The binder covers a largely helical face of a tetracycline repressor-like C-terminal domain-containing protein from Actinomycetes. Leucines, valines and tryptophans make much of this surface hydrophobic, with glutamines set among them and charged side chains around the rim. The binder, a 70-residue miniprotein, lays its long third helix across this face while its first two helices meet the edges.

Target sequence: MDLVDRYGQDGGGRADERPTGETVKTRLGRLLAIQEQLLTNLHSLRDLVQWLDEVVRLERGRDDEICPLADLAELLADGDEAGRSAVRACFAAWESLLAVGITGVRDNGELAADVDPERLATGLMAALQGGLLLARTTRDVRRLEVALDIALGYVRTHAVTP

Starting binder sequence: MSRSIRELFRELERAIREGDFAAAASTVDELIDRILESPPSEKTALVQILLEMILAFIIKEEIRERRRRH

Folding the sequences together gives this model.
Amino acid sequence: MDLVDRYGQDGGGRADERPTGETVKTRLGRLLAIQEQLLTNLHSLRDLVQWLDEVVRLERGRDDEICPLADLAELLADGDEAGRSAVRACFAAWESLLAVGITGVRDNGELAADVDPERLATGLMAALQGGLLLARTTRDVRRLEVALDIALGYVRTHAVTP
Amino acid sequence: MSRSIRELFRELERAIREGDFAAAASTVDELIDRILESPPSEKTALVQILLEMILAFIIKEEIRERRRRH
């Protein structure tokens, strides 16, 4: 059955002109916007901790061995400036999202007014990404838990609660 | 046939690893729909995991594109 489709499809249009990698990349912007909206609704240190606890819970439940961050290690091992620029852009986007969340906690009065949310976000991002990398490569989610506990402990040193 | 969020993450991982970009994009769209239907307590964390996977894909594509141009 070859079936000559007459497609034609009636028109003979070609449906595959889109760049395939670009199709996935456009989803990144939508997801970043969704995450920013969700993190803007964080108003307390408890909310921040609960969010990161849920990330740990989801990581514990994953049953695959693929480590998305292994590609980052390969890119950095090349030592190439284009690869470094790509990594910098990705981390900047994620640090900005964490800074949105921390800013909300500070503005709600739970962190010292003079705290720099971007500085705390860099530390928390390092803990999150390094913890995920270690947890995936050693198959031990406790590495992520420890990294986040230490980073959140530092955030707590800026807390204003009783 | 509706797939669970766990099955969708597995399919996304496969599609990224194998360079099946049409399947990856379709799977991301379905994941977004399922995540937006999830309880609020889970949404932010699920989006974070999906962001991690898409970022890994983007980095892998950057490596692949660089190698093609050399």

All structures and outcomes here are computed predictions, with no affinity measurements behind them. Each trial makes substitutions in the binder and is compared with the running best, initially the starting design.

Trial 1 makes I32F, and predicted binding is reduced. In the second helix, isoleucine rests against the target's R30 and L31. Phenylalanine keeps both and reaches the target's R27 and I34, but the binder's A25 loses its contact with target T23. The bulky ring may hold this helix slightly off the surface.

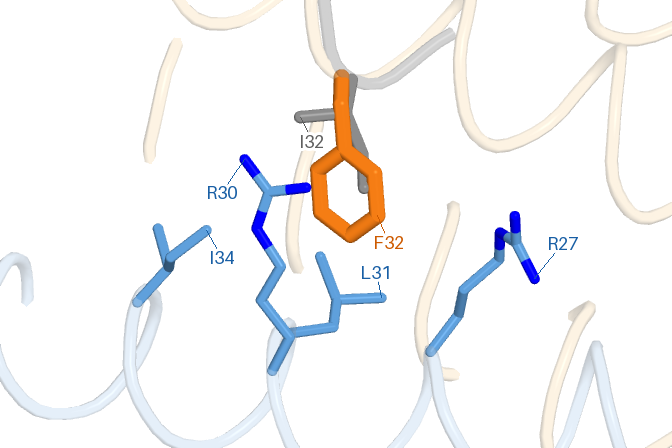
I32F is shown with the old side chain in gray, the new one in orange, and target residues R27, R30, L31 and I34 in blue. Each close-up shows one of several predicted models, with close polar atoms joined by dashes; a bond that most other predictions lack is treated as absent in the text.

Trial 2, I54V, scores above the running best. Valine is a carbon smaller than isoleucine yet meets the same target leucines, L28 and L31. Elsewhere the binder's E52 gains target P68, while its E42 loses a salt bridge to target R57. The smaller side chain may let the third helix settle more comfortably, though the contacts do not establish this. I54V is carried forward.

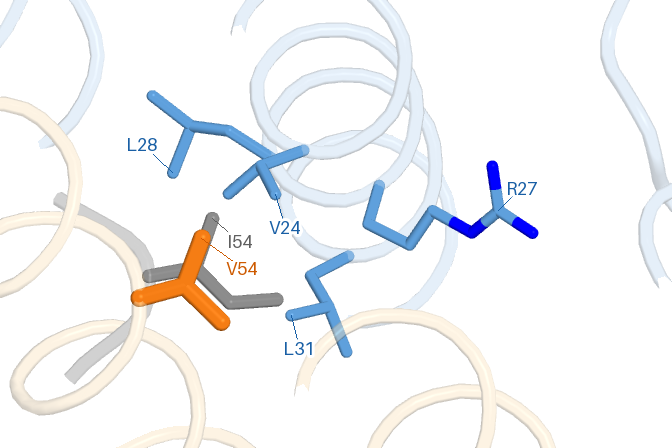
I54V is shown with target residues V24, R27, L28 and L31.

With V47A in trial 3, predicted binding is reduced. Valine sits against the target's Q35, whereas alanine only grazes Q35 and L38. Removing the methyl branches probably leaves a gap under the third helix, and the binder's I59 also loses target L75.

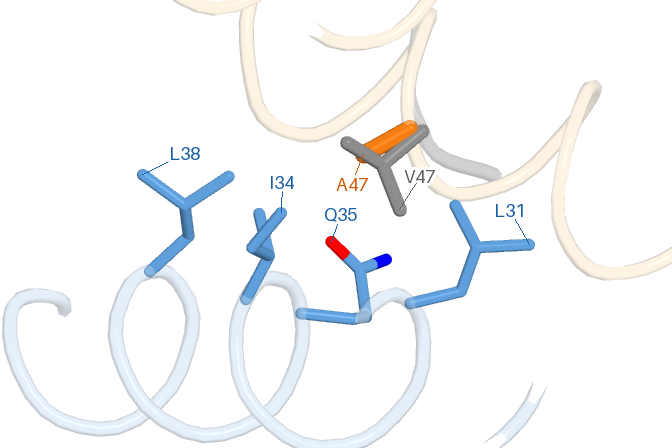
V47A is shown with target residues L31, I34, Q35 and L38.

Trial 4 combines T44D+L46M+I49E and scores far below the running best. Binder T44 had made backbone hydrogen bonds to the target's Q35 and W51 and touched its L38 and L39, while binder L46 and I49 lay against target L58. The variant cannot be placed reliably, so its contacts are unknown. Burying carboxylates beside hydrophobic residues is a plausible cost, but no single substitution can be blamed.

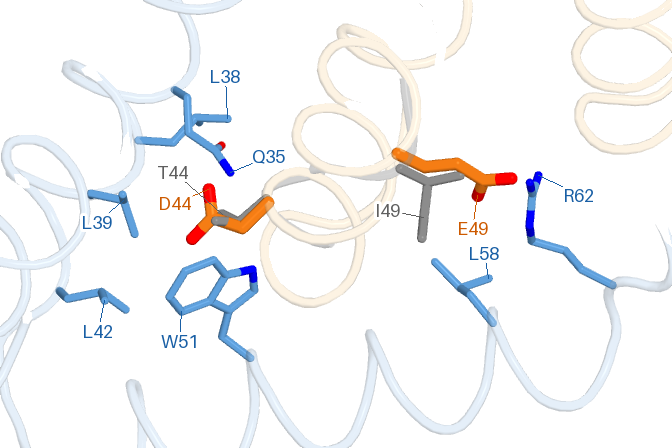
T44D and I49E, laid onto the earlier design's pose, are shown with target residues Q35, L38, L39, W51, L58 and R62.

In trial 5, A25L+L51M improves predicted binding. Alanine at binder position 25 scarcely reaches the target, but leucine nestles against its T23, V24 and R27. In the third helix, methionine keeps the old leucine's contacts with target L31, Q35 and W94 and exchanges L32 for L28. Filling space at the edge and fitting a flexible chain into the center could each help. Both substitutions join the running best.

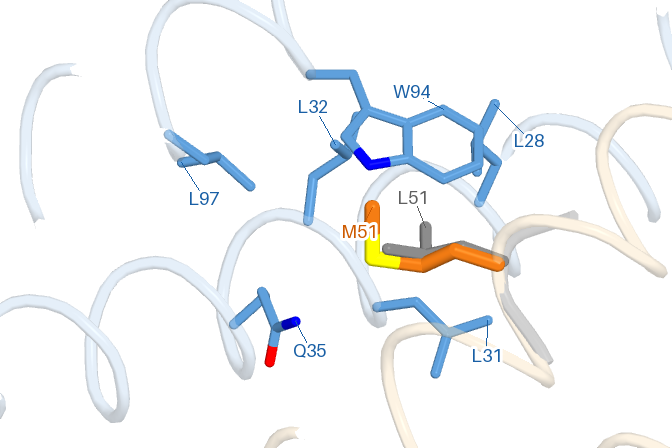
L51M is shown with target residues L28, L31, L32, Q35, W94 and L97.

Trial 6 brings T44A+E52H and leaves predicted binding essentially unchanged. Alanine keeps the hydrogen bonds to target Q35 and W51, as expected for bonds made through the backbone. Histidine retains the glutamate's contacts with target W94 and L132, adding P68 and a hydrogen bond to Q129, while the binder's L55 loses W94. Gains and losses may cancel, and the pair is not kept.

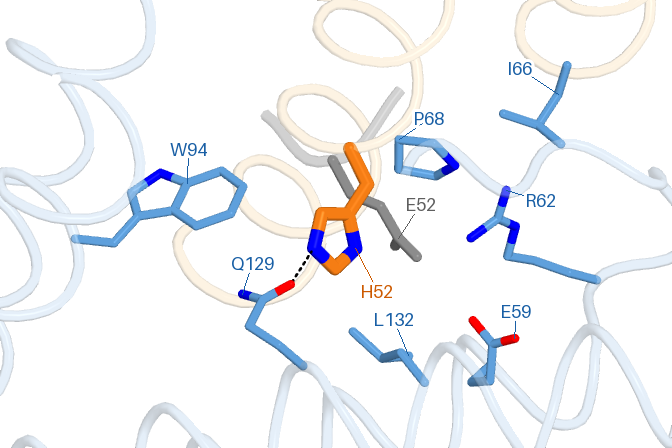
E52H is shown with target residues P68, W94, Q129 and L132.

L25I+K60Y, in trial 7, scores about level with the running best. Isoleucine covers the same target residues as leucine, T23, V24 and R27. At binder position 60, tyrosine replaces the lysine's salt bridge to target D71 with a hydrogen bond. Each exchange preserves a similar interaction, which may explain the tie. Neither is adopted.

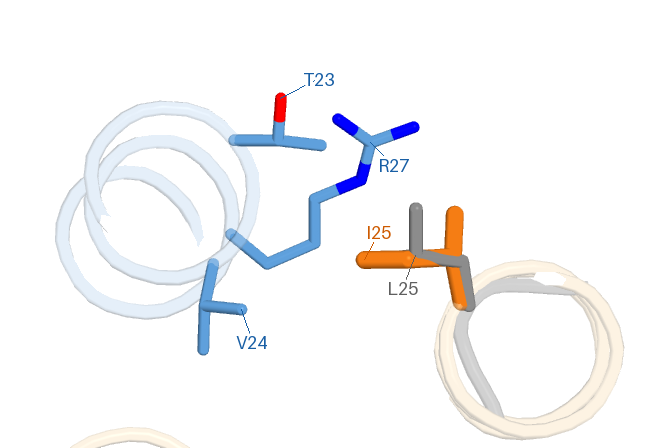
L25I is shown with target residues T23, V24 and R27.

Trial 8 makes F57M, with no real change in predicted binding. Phenylalanine and methionine both lie against the target's V24, so this contact apparently does not require an aromatic ring. The running best keeps F57.

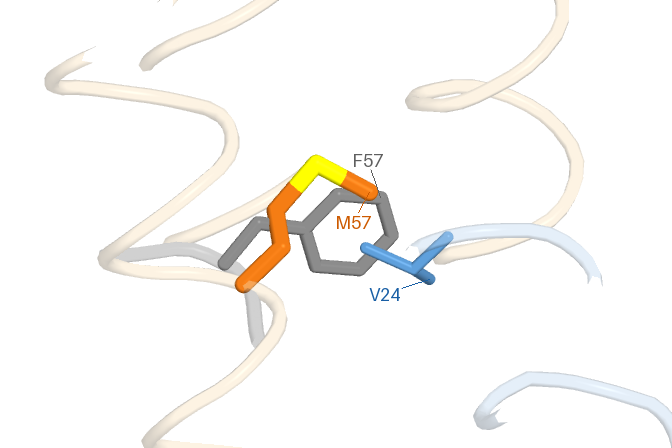
F57M is shown with target residue V24.

After E13L+L46F+L55F in trial 9, predicted binding is greatly reduced. Each new side chain keeps its predecessor's target partners: D64 and I66 for position 13, L58 for position 46, and P68, C90, F91 and W94 for position 55. However, the binder's Q48 loses its hydrogen bond and packing with target W94. A larger ring at 55 may crowd that tryptophan, but the contacts hardly explain so large a drop.

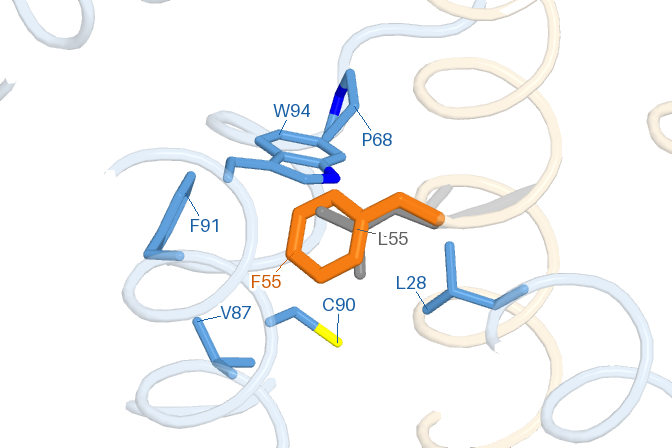
L55F is shown with target residues P68, C90, F91 and W94.

Trial 10, I32Q+V54M, scores below the running best. Glutamine at binder position 32 holds on to target L31 but loses R30. Methionine at 54 gives up the valine's packing against target L28 and L31, merely brushing R27 and L31. Either loss could matter. Together with trials 1 and 2, this suggests that compact, branched hydrophobic residues suit both positions.

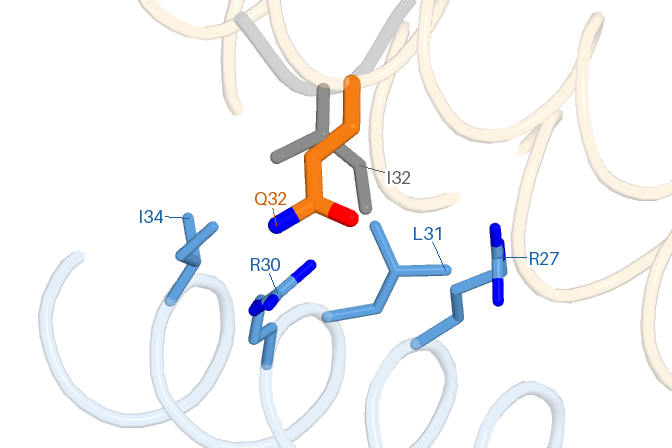
I32Q is shown with target residues R27, R30, L31 and I34.

Trial 11 introduces V28E+E52I, and predicted binding is sharply reduced. Glutamate at binder position 28 touches target R27, as valine did, but forms no salt bridge with it. Isoleucine at 52 keeps target W94 and trades L132 for P68 and L69, while the binder's F21 comes away from target T20 and V24. An unpaired charge might unsettle the second helix, or position 52 might need a polar group. The trial cannot separate these explanations.

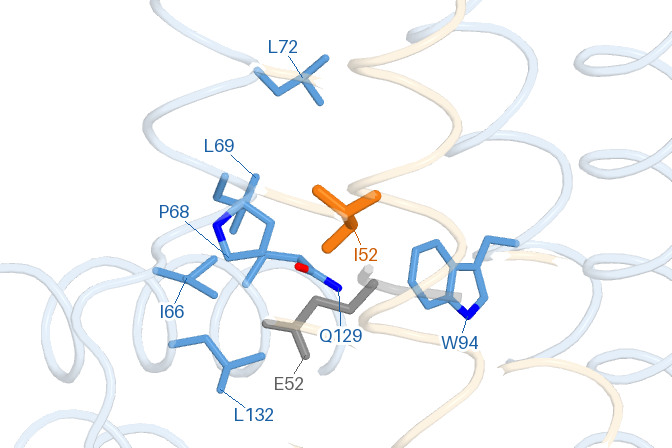
E52I is shown with target residues P68, L69, W94, Q129 and L132.

V47S, in trial 12, scores below the running best. Serine replaces the valine's packing against target Q35 with a hydrogen bond, and nearby the binder's T44 loses target L39 and its backbone bond to W51. As with alanine, lost bulk seems costly, and the new polar bond does not make up for it.

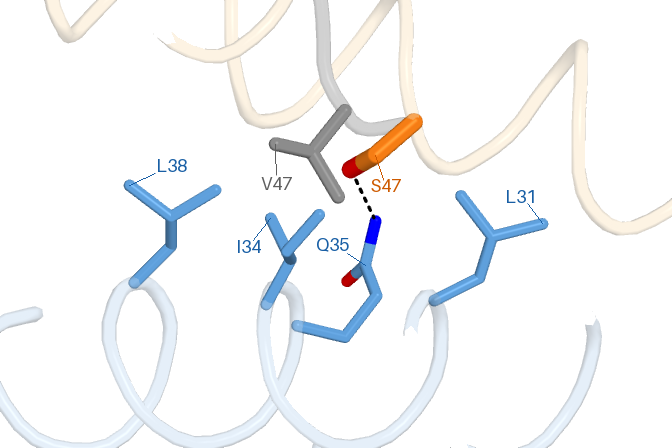
V47S is shown with target residues L31, I34, Q35 and L38.

For K43P+L55M+R68P in trial 13, predicted binding is greatly reduced. Binder K43 had touched target L38, binder L55 had occupied the patch around target C90, F91 and W94, and binder R68 had no consistent partner. No dependable model of the new complex emerges. Proline lacks the backbone NH that helices use for hydrogen bonding, so the third helix may be disturbed, although the methionine could also contribute.

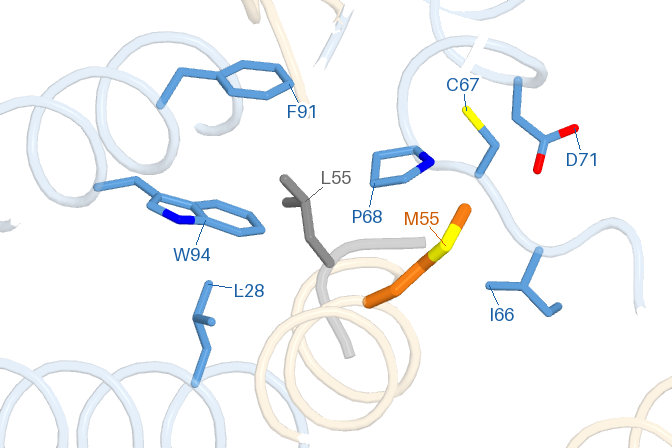
L55M, laid onto the earlier design's pose, is shown with target residues L28, P68, F91 and W94.

Trial 14 pairs V47Q+R69D and lands far below the running best. Glutamine reaches further than valine, touching target I34, Q35 and L38 and hydrogen bonding to the backbone of L31. Meanwhile the binder's T44 loses its backbone bond to target Q35, and its Q48 loses the bond to target W94. The longer side chain may displace its neighbors. Binder position 69 has no lasting target contact before or after, though an indirect effect of its charge reversal remains possible.

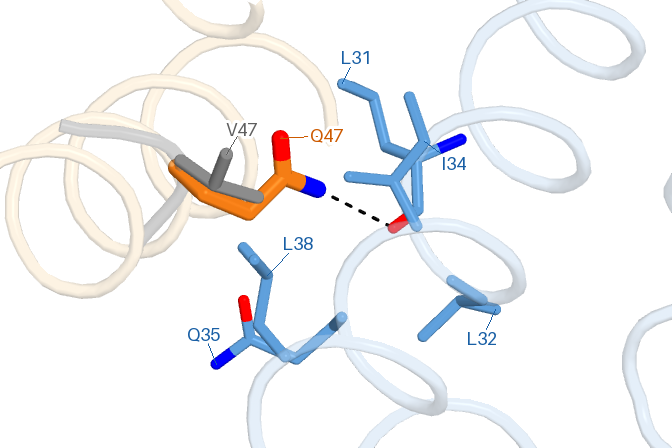
V47Q is shown with target residues L31, I34, Q35 and L38.

Trial 15 makes S4R+E52H+M53S, and predicted binding is improved. The binder shifts on the target. Histidine at 52 leaves the glutamate's partners, target W94 and L132, to rest on P68 and L69 and hydrogen bond to Q129. Serine at 53 touches target P68, where methionine had reached R62 and I66. In the first helix, the binder's R6 and F9 take over target I66 from its E13 and I16, while position 4 makes no regular contact as either residue.

Because E52H brought no net gain alongside T44A, the benefit may depend on its companions here, perhaps with the small serine making room for the shift. All three substitutions are carried forward.

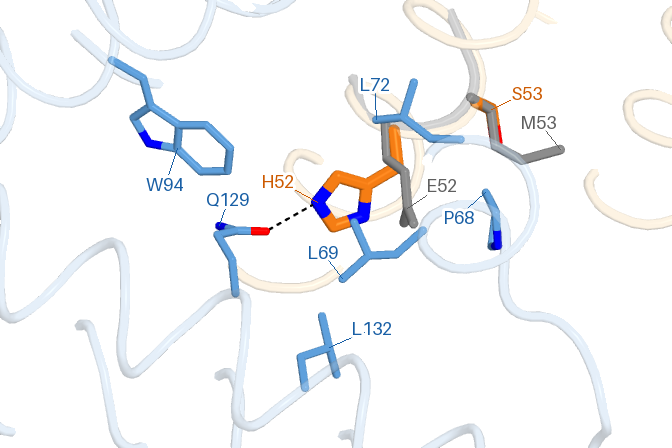
E52H and M53S, with the old binder laid onto the new pose, are shown with target residues P68, L69, W94, Q129 and L132.

Trial 16 applies V47S to this new running best and scores far below it. Valine now lies against target L31, I34 and Q35, whereas serine reaches only Q35, again with a hydrogen bond. The binder moves, and its R6 and F9 lose target I66. The penalty exceeds that in trial 12, plausibly because valine covers more hydrophobic surface in this arrangement.

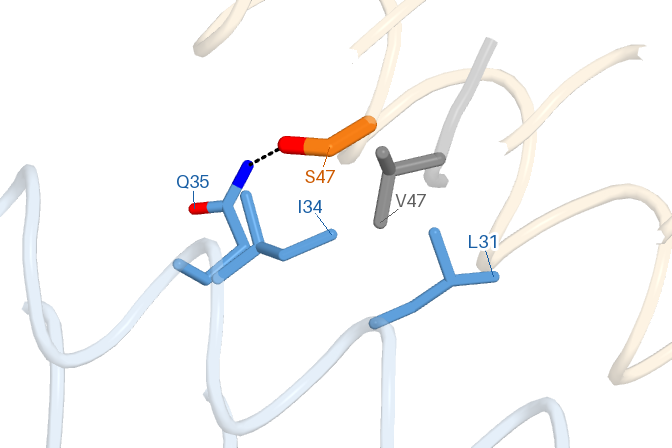
V47S is shown with target residues L31, I34 and Q35.

M1D+R6H+H52K reduces predicted binding in trial 17. Binder position 1 loses its faint contacts, and histidine at 6 abandons the arginine's packing against target D64 and I66. As the binder shifts, lysine at 52 forms salt bridges with target E59 and D64, but loses the hydrogen bond to Q129 and approaches the like-charged R136. The new salt bridges apparently do not outweigh the combined losses.

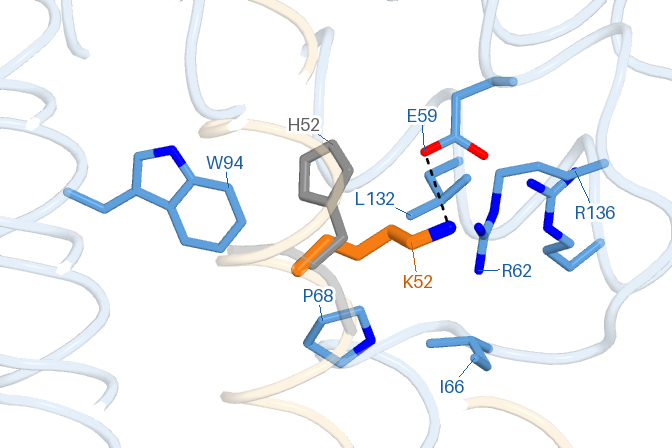
H52K, with the old binder laid onto the new pose, is shown with target residues E59, I66, P68, L132 and R136.

Trial 18, A45G+I49M+I58L, scores below the running best. Alanine at binder position 45 fits against target V55 and L58, which glycine hardly reaches, and glycine also tends to weaken helices. Methionine at 49 leaves target P68 for L58 and R62, while leucine at 58 keeps target V24 and L28 but loses K25. The binder shifts, and its R6 and F9 leave target I66. Any of these changes could contribute.

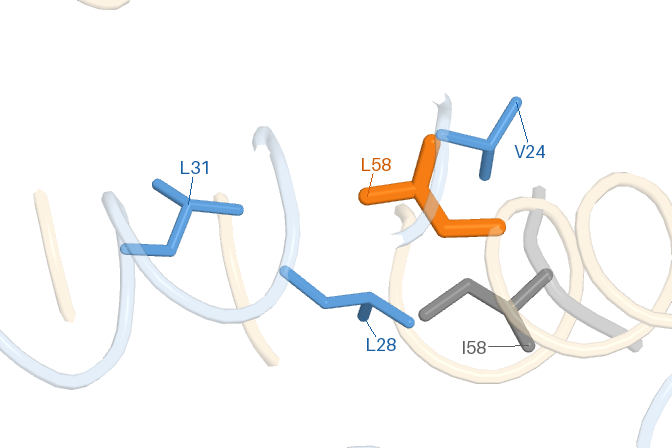
I58L, with the old binder laid onto the new pose, is shown with target residues V24, L28 and L31.

The best design overall comes from trial 15 and carries S4R+A25L+L51M+E52H+M53S+I54V. Its predicted binding is far better than that of the starting design, and its interface is modelled with confidence.

Best binder sequence: MSRRIRELFRELERAIREGDFAAALSTVDELIDRILESPPSEKTALVQILMHSVLAFIIKEEIRERRRRH

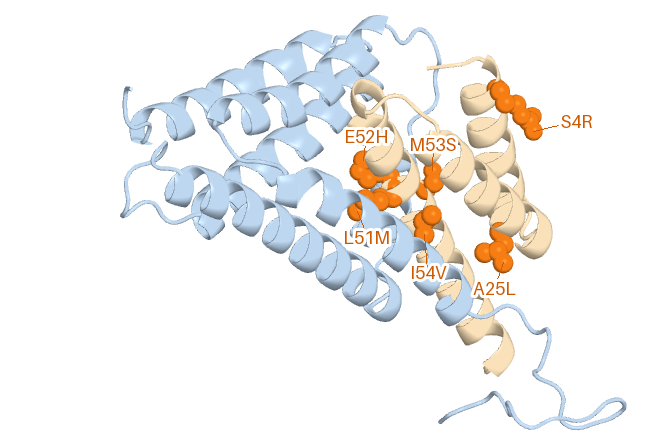
The whole final complex is shown with the target in pale blue, the binder in pale orange, and the side chains that differ from the start as orange spheres.

Against this target, the predictions favor a third helix lined with closely fitting aliphatic side chains. The binder's V47, M51 and V54 surround target L31, and its L55, I58 and I59 extend the strip across target L28, V87 and L75. The clearest preferences, from single substitutions, are valine over alanine or serine at 47, valine over isoleucine at 54, and isoleucine over phenylalanine at 32. In the second helix, leucine or isoleucine at 25 covers target T23 and R27.

Polar residues in the favored design have specific partners. The binder's Q48 and H52 hydrogen bond to target Q129, while its R10, D29 and E62 pair with target E65, R27 and K25, respectively. A small S53 beside target P68 accompanies an arrangement in which the binder's R6 and F9 cover target I66.

The predictions argue against exchanging hydrophobic packing for a hydrogen bond at binder position 47. More tentatively, since these substitutions came in groups, they disfavor acidic residues at 28, 44 and 49, replacing the leucine at 55, and putting proline or glycine in the third helix. Throughout, they appear to reward a side chain that fits without disturbing its neighbors over one that simply reaches more of the target.